# Shaping a minibinder against a YCII-related protein

The target is a YCII-related domain-containing protein from unclassified Austwickia, possibly a single domain of it: MPFYAVQYTYTDDAQALEAGRPAHRDYIRSFVEPGLLRASGPYPGADPDSALLIFKADSEKIVQDIIENDPFTRDHLIARHSIHEWRPLIGVFADELDD

The starting design is a helical minibinder: SSYDEFKKFAKSITDDPLVIGLLIILFVVIKRRLKKLGISDPSKEQLAEFFDEFIERYRAFFKKNGFSKEMFEALDFIKENKEKVIEALYEEFR

The site spans two helical stretches of the target, Asp26 to Phe31 and Lys61 to Arg74, and nearby loop residues including Glu33, Pro34, Leu36 and Asp58. Binder helix 2 lies across both stretches. Helix 1 meets the second, while helix 3, the following loop and helix 4 meet the first and its adjoining loop.

Every structure and outcome here is computed, and none is measured. Each variant is made from and compared with the running best, initially the starting design. Residues belong to the binder unless marked as the target's.

## The central helices

The first variant has leucine in place of Pro17, which rests against target Asn69 and Arg74 near the start of helix 2. Predicted binding is reduced. Leucine keeps those neighbors and reaches target Pro71, but Asp15 loses its backbone hydrogen bond to target Arg74. A larger hydrophobic side chain may suit this mostly polar patch poorly.

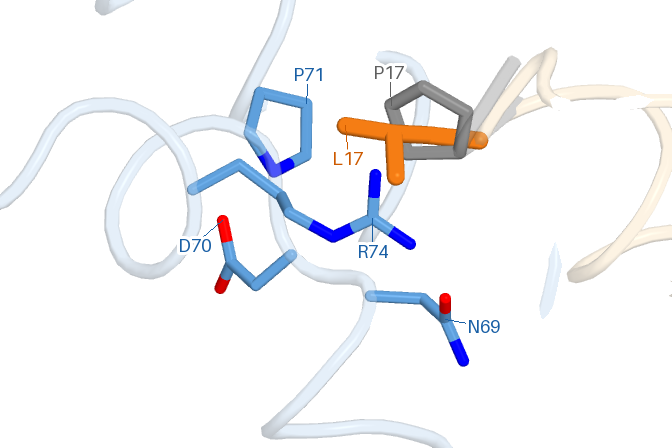
Leucine in place of Pro17 near target Asn69, Pro71 and Arg74, with the old side chain gray, the new one orange and target residues blue. Each close-up shows one of several predicted models, with close polar atoms joined by dashes; the discussion ignores those that don't recur across predictions.

Next comes phenylalanine in place of Gly21, a helix 2 residue that just grazes target Tyr27 and Phe31. Predicted binding is greatly reduced, and no reliable complex emerges. Glycine probably lets the helix approach the target closely, leaving no room for a ring.

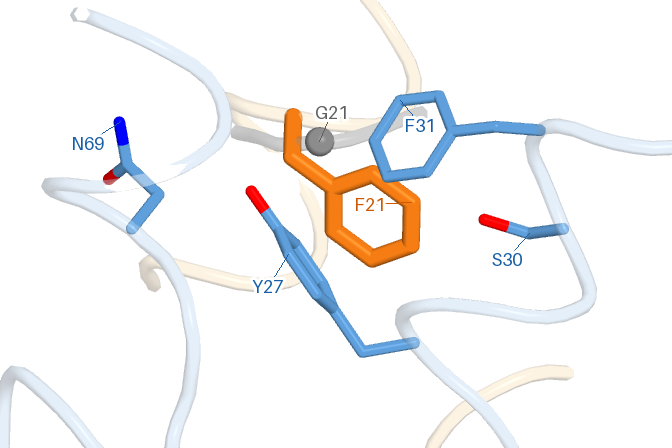
Phenylalanine in place of Gly21, with target Tyr27, Ser30, Phe31 and Asn69.

In helix 3, methionine goes in place of Phe61, which lies against target Glu33. The result is a large reduction in predicted binding. The binder shifts, bringing methionine to target Asp26 and Tyr27, while Pro17 leaves target Asn69. The rigid phenyl ring may help hold the original arrangement in a way that a flexible chain cannot.

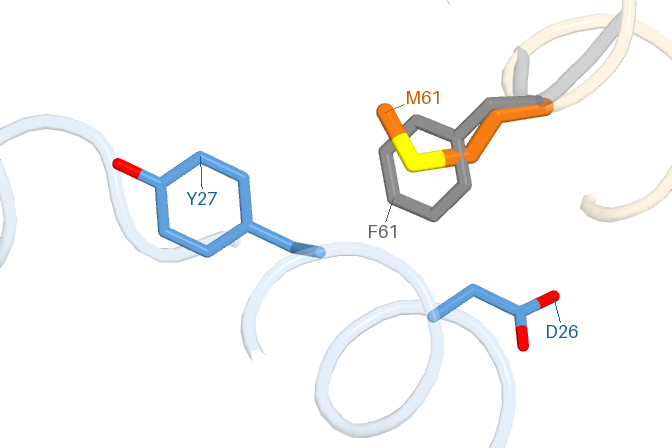
Methionine in place of Phe61 near target Asp26 and Tyr27, with the old binder laid onto the new pose.

## The loop and the flanking contacts

One variant combines leucine in place of Pro17, tryptophan in place of Phe67 and leucine in place of Ser68. In the loop after helix 3, Phe67 covers target Asp26, Arg29 and Ser30, and Ser68 hydrogen-bonds to target Asp26 through both backbone and side chain. Predicted binding is sharply reduced. Tryptophan keeps the same partners and Leu68 reaches target Pro22 and Ala23, but Asn65 loses its backbone hydrogen bond to target Arg29. Extra bulk may distort the loop, although Leu17 is already unfavorable alone.

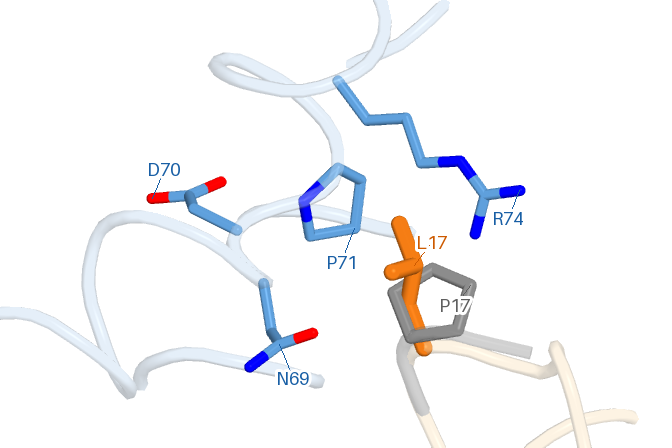
Leucine in place of Pro17, with target Asn69, Asp70, Pro71 and Arg74.

Another has methionine in place of Asp4, which forms a salt bridge with target Lys61, together with aspartate in place of Gly21 and isoleucine in place of Phe67. Here predicted binding is greatly reduced, with no dependable placement of the binder. Burying a charge in the tight space at position 21 is a plausible cause, but the three effects cannot be separated.

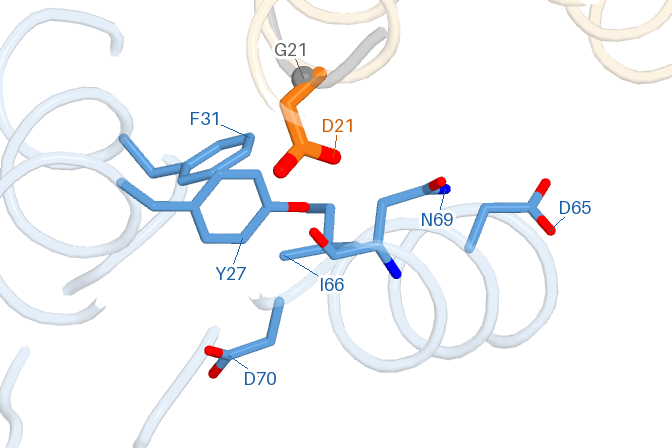
Aspartate in place of Gly21 near target Tyr27, Phe31, Ile66 and Asn69, with the variant laid onto the earlier design's pose.

The next carries alanine in place of Tyr3, valine in place of Leu18 and threonine in place of Phe61. Tyr3 lies along target Lys61, Ile62 and Asp65, hydrogen-bonding to the last; Leu18 meets target Tyr27, and Phe61 target Glu33. A large reduction in predicted binding follows. Alanine makes no lasting contact, and valine and threonine only brush the old partners. Shrinking all three side chains probably gives up too much packing.

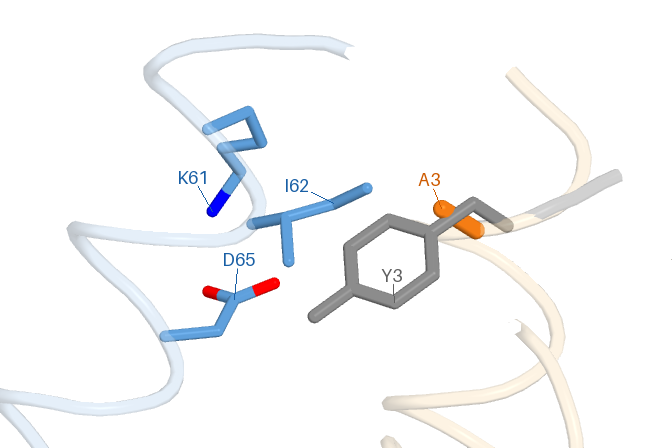
Alanine in place of Tyr3, with target Lys61, Ile62 and Asp65.

Around the start of helix 2, a variant has histidine in place of Asp15, leucine in place of Pro17 and leucine in place of Ile20. The original residues together engage target Asn69 and Arg74. Predicted binding is much reduced, and the binder finds no convincing position. Leu17 may contribute, but there are no contacts from which to judge the other substitutions.

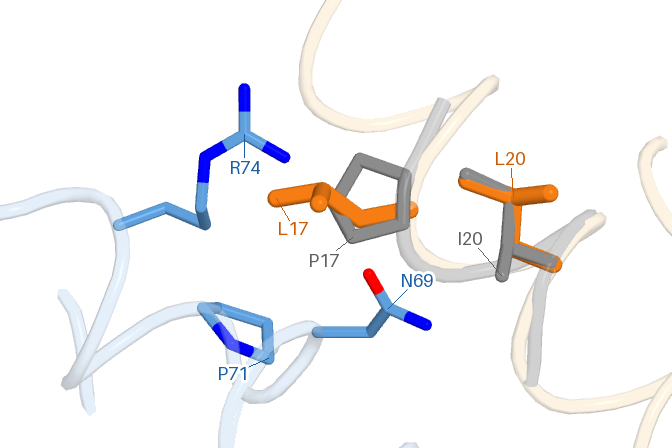
Leucine in place of both Pro17 and Ile20, with target Asn69, Pro71 and Arg74.

Now serine goes in place of Ile24, which rests on target Asp65, with tryptophan in place of Phe61 and glutamate in place of Phe67 along the first helical stretch. Predicted binding is reduced. Glutamate forms salt bridges with target Arg25 and Arg29 but sits near the like charge of target Asp26. Tryptophan turns to target Arg29, and serine loses touch with the target. The new ion pairs apparently do not repay the disturbed packing.

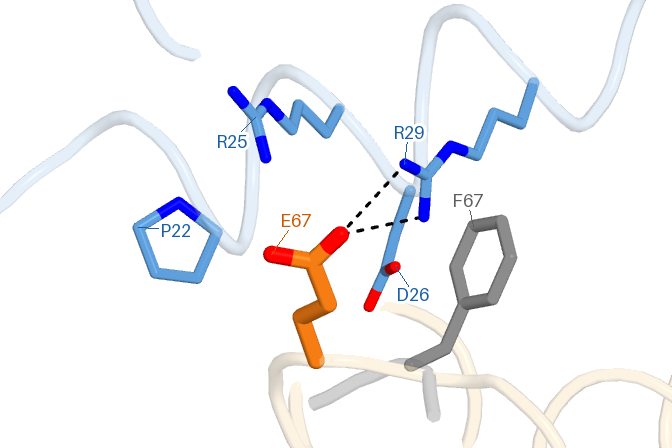
Glutamate in place of Phe67 near target Arg25, Asp26 and Arg29, with the old binder laid onto the new pose.

## The edge around target Asp26 and Arg29

A single substitution puts alanine in place of Ser68, removing the hydroxyl that bonds to target Asp26. Predicted binding is improved, and this variant becomes the running best. The backbone hydrogen bond survives, and a distant salt bridge appears between Lys31 and target Asp58. The backbone seems to supply the useful bond here, though the contacts do not fully explain the gain.

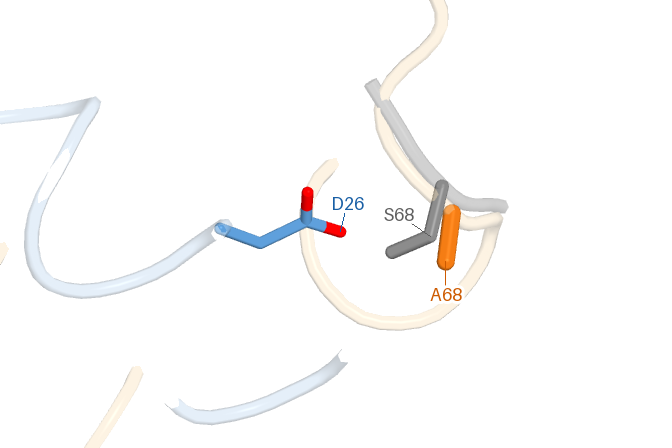
Alanine in place of Ser68, beside target Asp26.

With Ala68 retained, the next variant has alanine in place of Val29, histidine in place of Asn65 and glycine in place of Met71. Val29 skims target Pro34, the Asn65 backbone bonds to target Arg29, and Met71 lies against target Asp26. The combination greatly reduces predicted binding and yields no trustworthy complex. Glycine could loosen helix 4 as well as remove a contact, but its share is unknown.

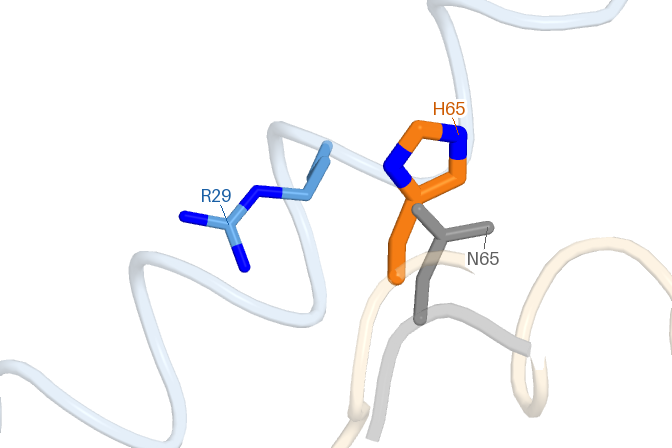
Histidine in place of Asn65, beside target Arg29.

Leucine is then tried in place of Phe62, which touches target Ser30 from helix 3. Predicted binding is reduced. Leucine has no persistent target contact and the Lys31 salt bridge disappears, although Tyr58 and Gly66 gain hydrogen bonds to target Ser30 and Arg29, respectively. The ring probably fills a space that leucine cannot span.

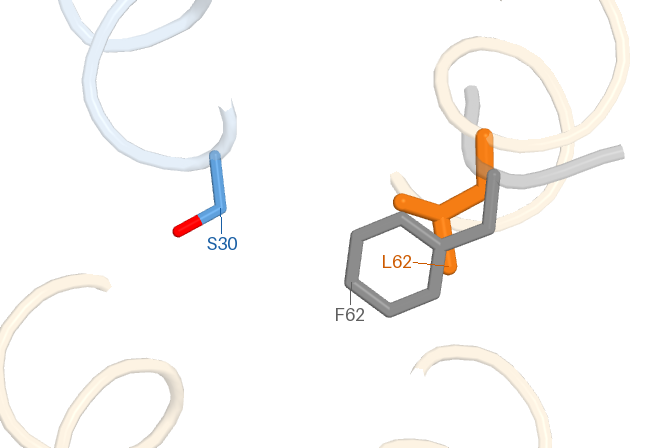
Leucine in place of Phe62, beside target Ser30.

The following variant has methionine in place of Lys7, alanine in place of Val28 and glutamate in place of Asn65. Lys7 forms a salt bridge with target Asp65, Val28 touches target Leu36, and Asn65 makes the backbone bond to target Arg29. Predicted binding is improved, so all three pass into the running best. Ala28 and Glu65 preserve the old contacts, while Met7 only grazes target Asp65 and Asp4 loses its salt bridge. Arg57 now meets target Glu33, and Tyr58 reaches target Pro34. Helix 3 may be seated better, but no single substitution can take the credit.

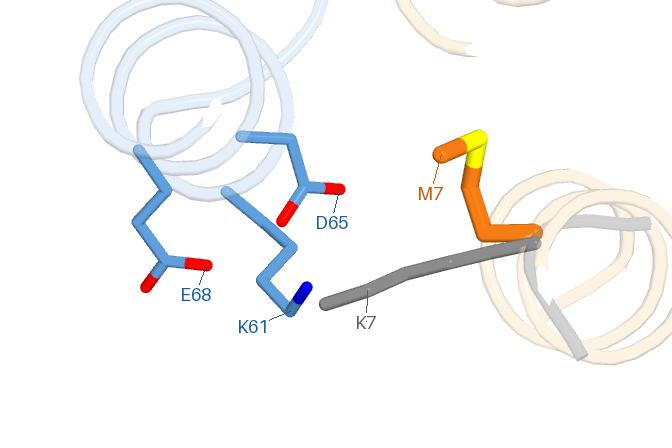
Methionine in place of Lys7, with target Lys61, Asp65 and Glu68.

## Along helices 1 to 3

Serine goes in place of Asp15, which has no stable target contact in the running best. Predicted binding is essentially unchanged, and the substitution is not kept. Serine only brushes target Arg74, suggesting that this loop position now contributes little.

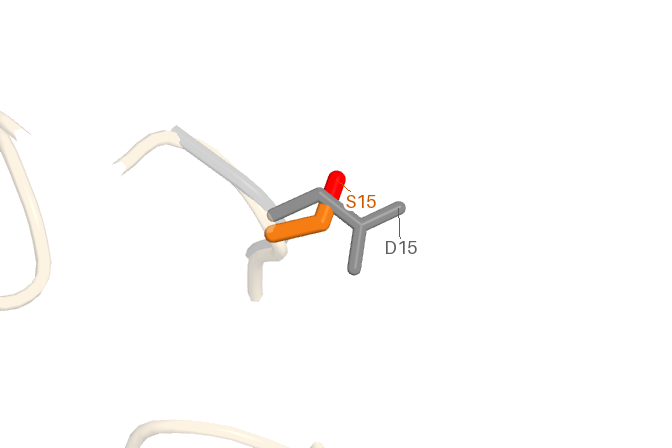
Serine in place of Asp15, with no target residue close enough to be drawn.

Next are asparagine in place of Asp4, glutamine in place of Pro17 and asparagine in place of Arg32. Asp4 now just skims target Lys61, Pro17 still meets target Asn69 and Arg74, and Arg32 hydrogen-bonds to the backbone of target Pro34. Predicted binding stays about level, so the running best stands. Glutamine keeps proline's partners and adds a hydrogen bond to target Arg74, while Asn32 loses contact. These effects may cancel, or each may be small.

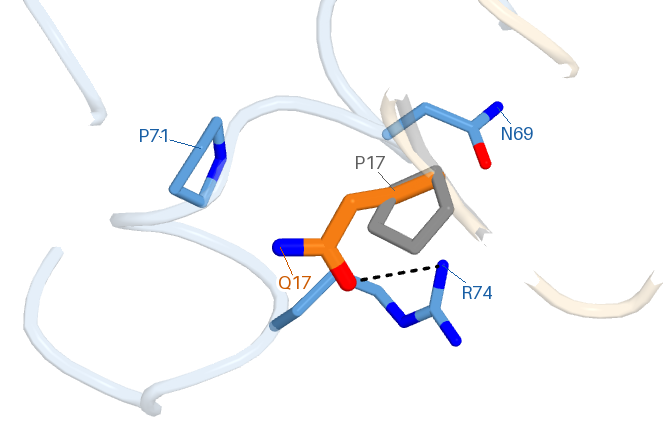
Glutamine in place of Pro17, with target Asn69, Pro71 and Arg74.

Another variant has tryptophan in place of Phe27, a helix 2 residue without a regular target partner. It leaves predicted binding about the same and is set aside. The larger ring reaches the fringe of target Asp58 and Ile62, probably too lightly to matter.

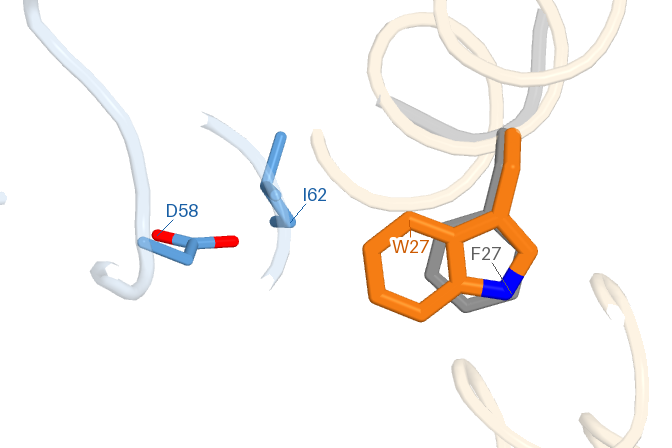
Tryptophan in place of Phe27, near target Asp58 and Ile62.

Lysine in place of Tyr3 is then combined with arginine in place of Ile25 and leucine in place of Val29. Tyr3 meets target Ile62 and Asp65, Ile25 nestles among target Ser30, Phe31 and Pro34, and Val29 grazes that proline. Predicted binding is greatly reduced, with no credible docked arrangement. A long, charged arginine in a largely nonpolar niche is the likeliest cause, although it is not tested alone.

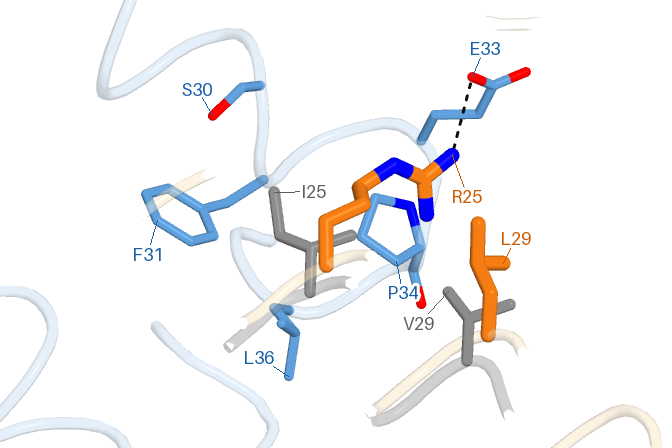
Arginine in place of Ile25 and leucine in place of Val29, with target Ser30, Phe31, Pro34 and Leu36.

A further variant has serine in place of Tyr3, phenylalanine in place of Leu18 and glutamine in place of Met71. The latter two original residues touch target Tyr27 and Asp26, respectively. There is no appreciable change in predicted binding, and nothing is carried forward. Serine gives up most of tyrosine's contact, phenylalanine adds target Ala23, and glutamine stays against target Asp26. Tyr3 thus appears replaceable, at least in this company.

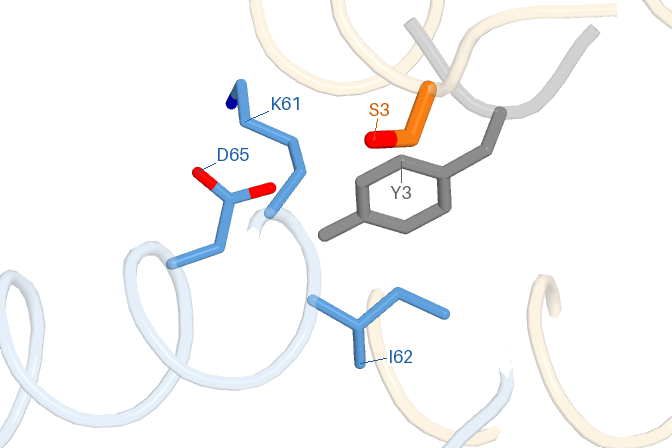
Serine in place of Tyr3, with target Lys61, Ile62 and Asp65.

Threonine goes in place of Tyr58, which lies over target Glu33 and Pro34. Predicted binding is virtually unchanged, and tyrosine stays. Threonine makes no sustained contact, so the ring's contribution is probably modest.

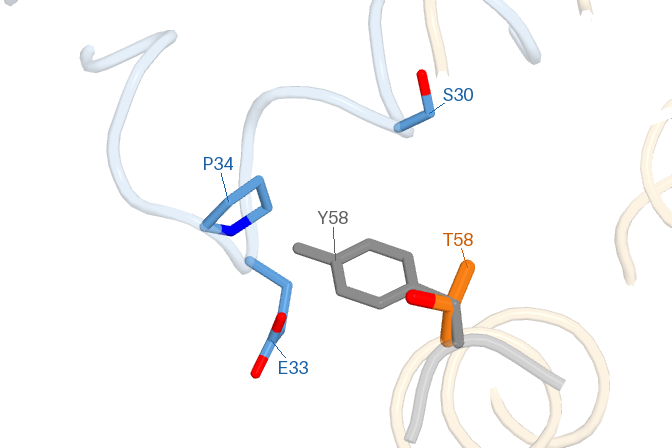
Threonine in place of Tyr58, with target Ser30, Glu33 and Pro34.

## The complete interface

The best design overall carries Met7, Ala28, Glu65 and Ala68. Its predicted binding is greatly improved over the start, and its interface is modelled with confidence.

Its sequence is: SSYDEFMKFAKSITDDPLVIGLLIILFAVIKRRLKKLGISDPSKEQLAEFFDEFIERYRAFFKKEGFAKEMFEALDFIKENKEKVIEALYEEFR

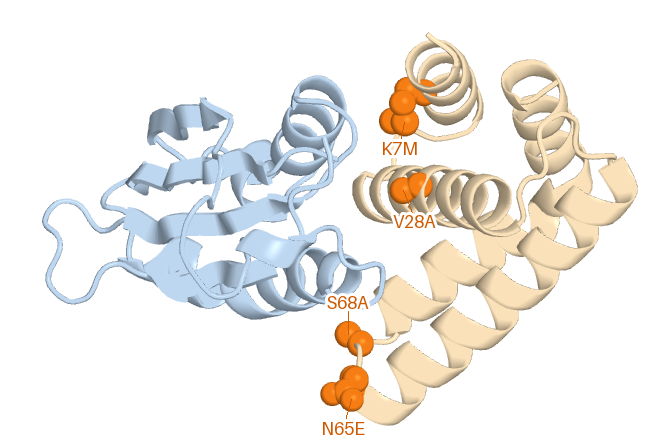
The final complex, with the target pale blue, the binder pale orange and side chains that differ from the start as orange spheres.

The predictions favor a close-fitting helix 2, with glycine at position 21 facing target Tyr27 and Phe31 and nonpolar side chains around it at Leu18, Ile20, Ile24 and Ile25. Alanine suffices at position 28 against target Leu36. Helix 3 does best with phenylalanine at positions 61 and 62, against target Glu33 and Ser30. The nearby edge holds Phe67 and backbone hydrogen bonds from position 65 to target Arg29 and from a small Ala68 to target Asp26. The evidence is firmest for positions 21, 61, 62 and 68, each changed alone.

The predictions disfavor bulk at position 21, leucine at 17 and loss of either ring at 61 or 62. Less certainly, they argue against charge at 21 or 25 and against enlarging the loop residues. Positions 15, 27 and 58 tolerate the substitutions tried, and an added hydrogen bond or salt bridge is no guarantee of better predicted binding.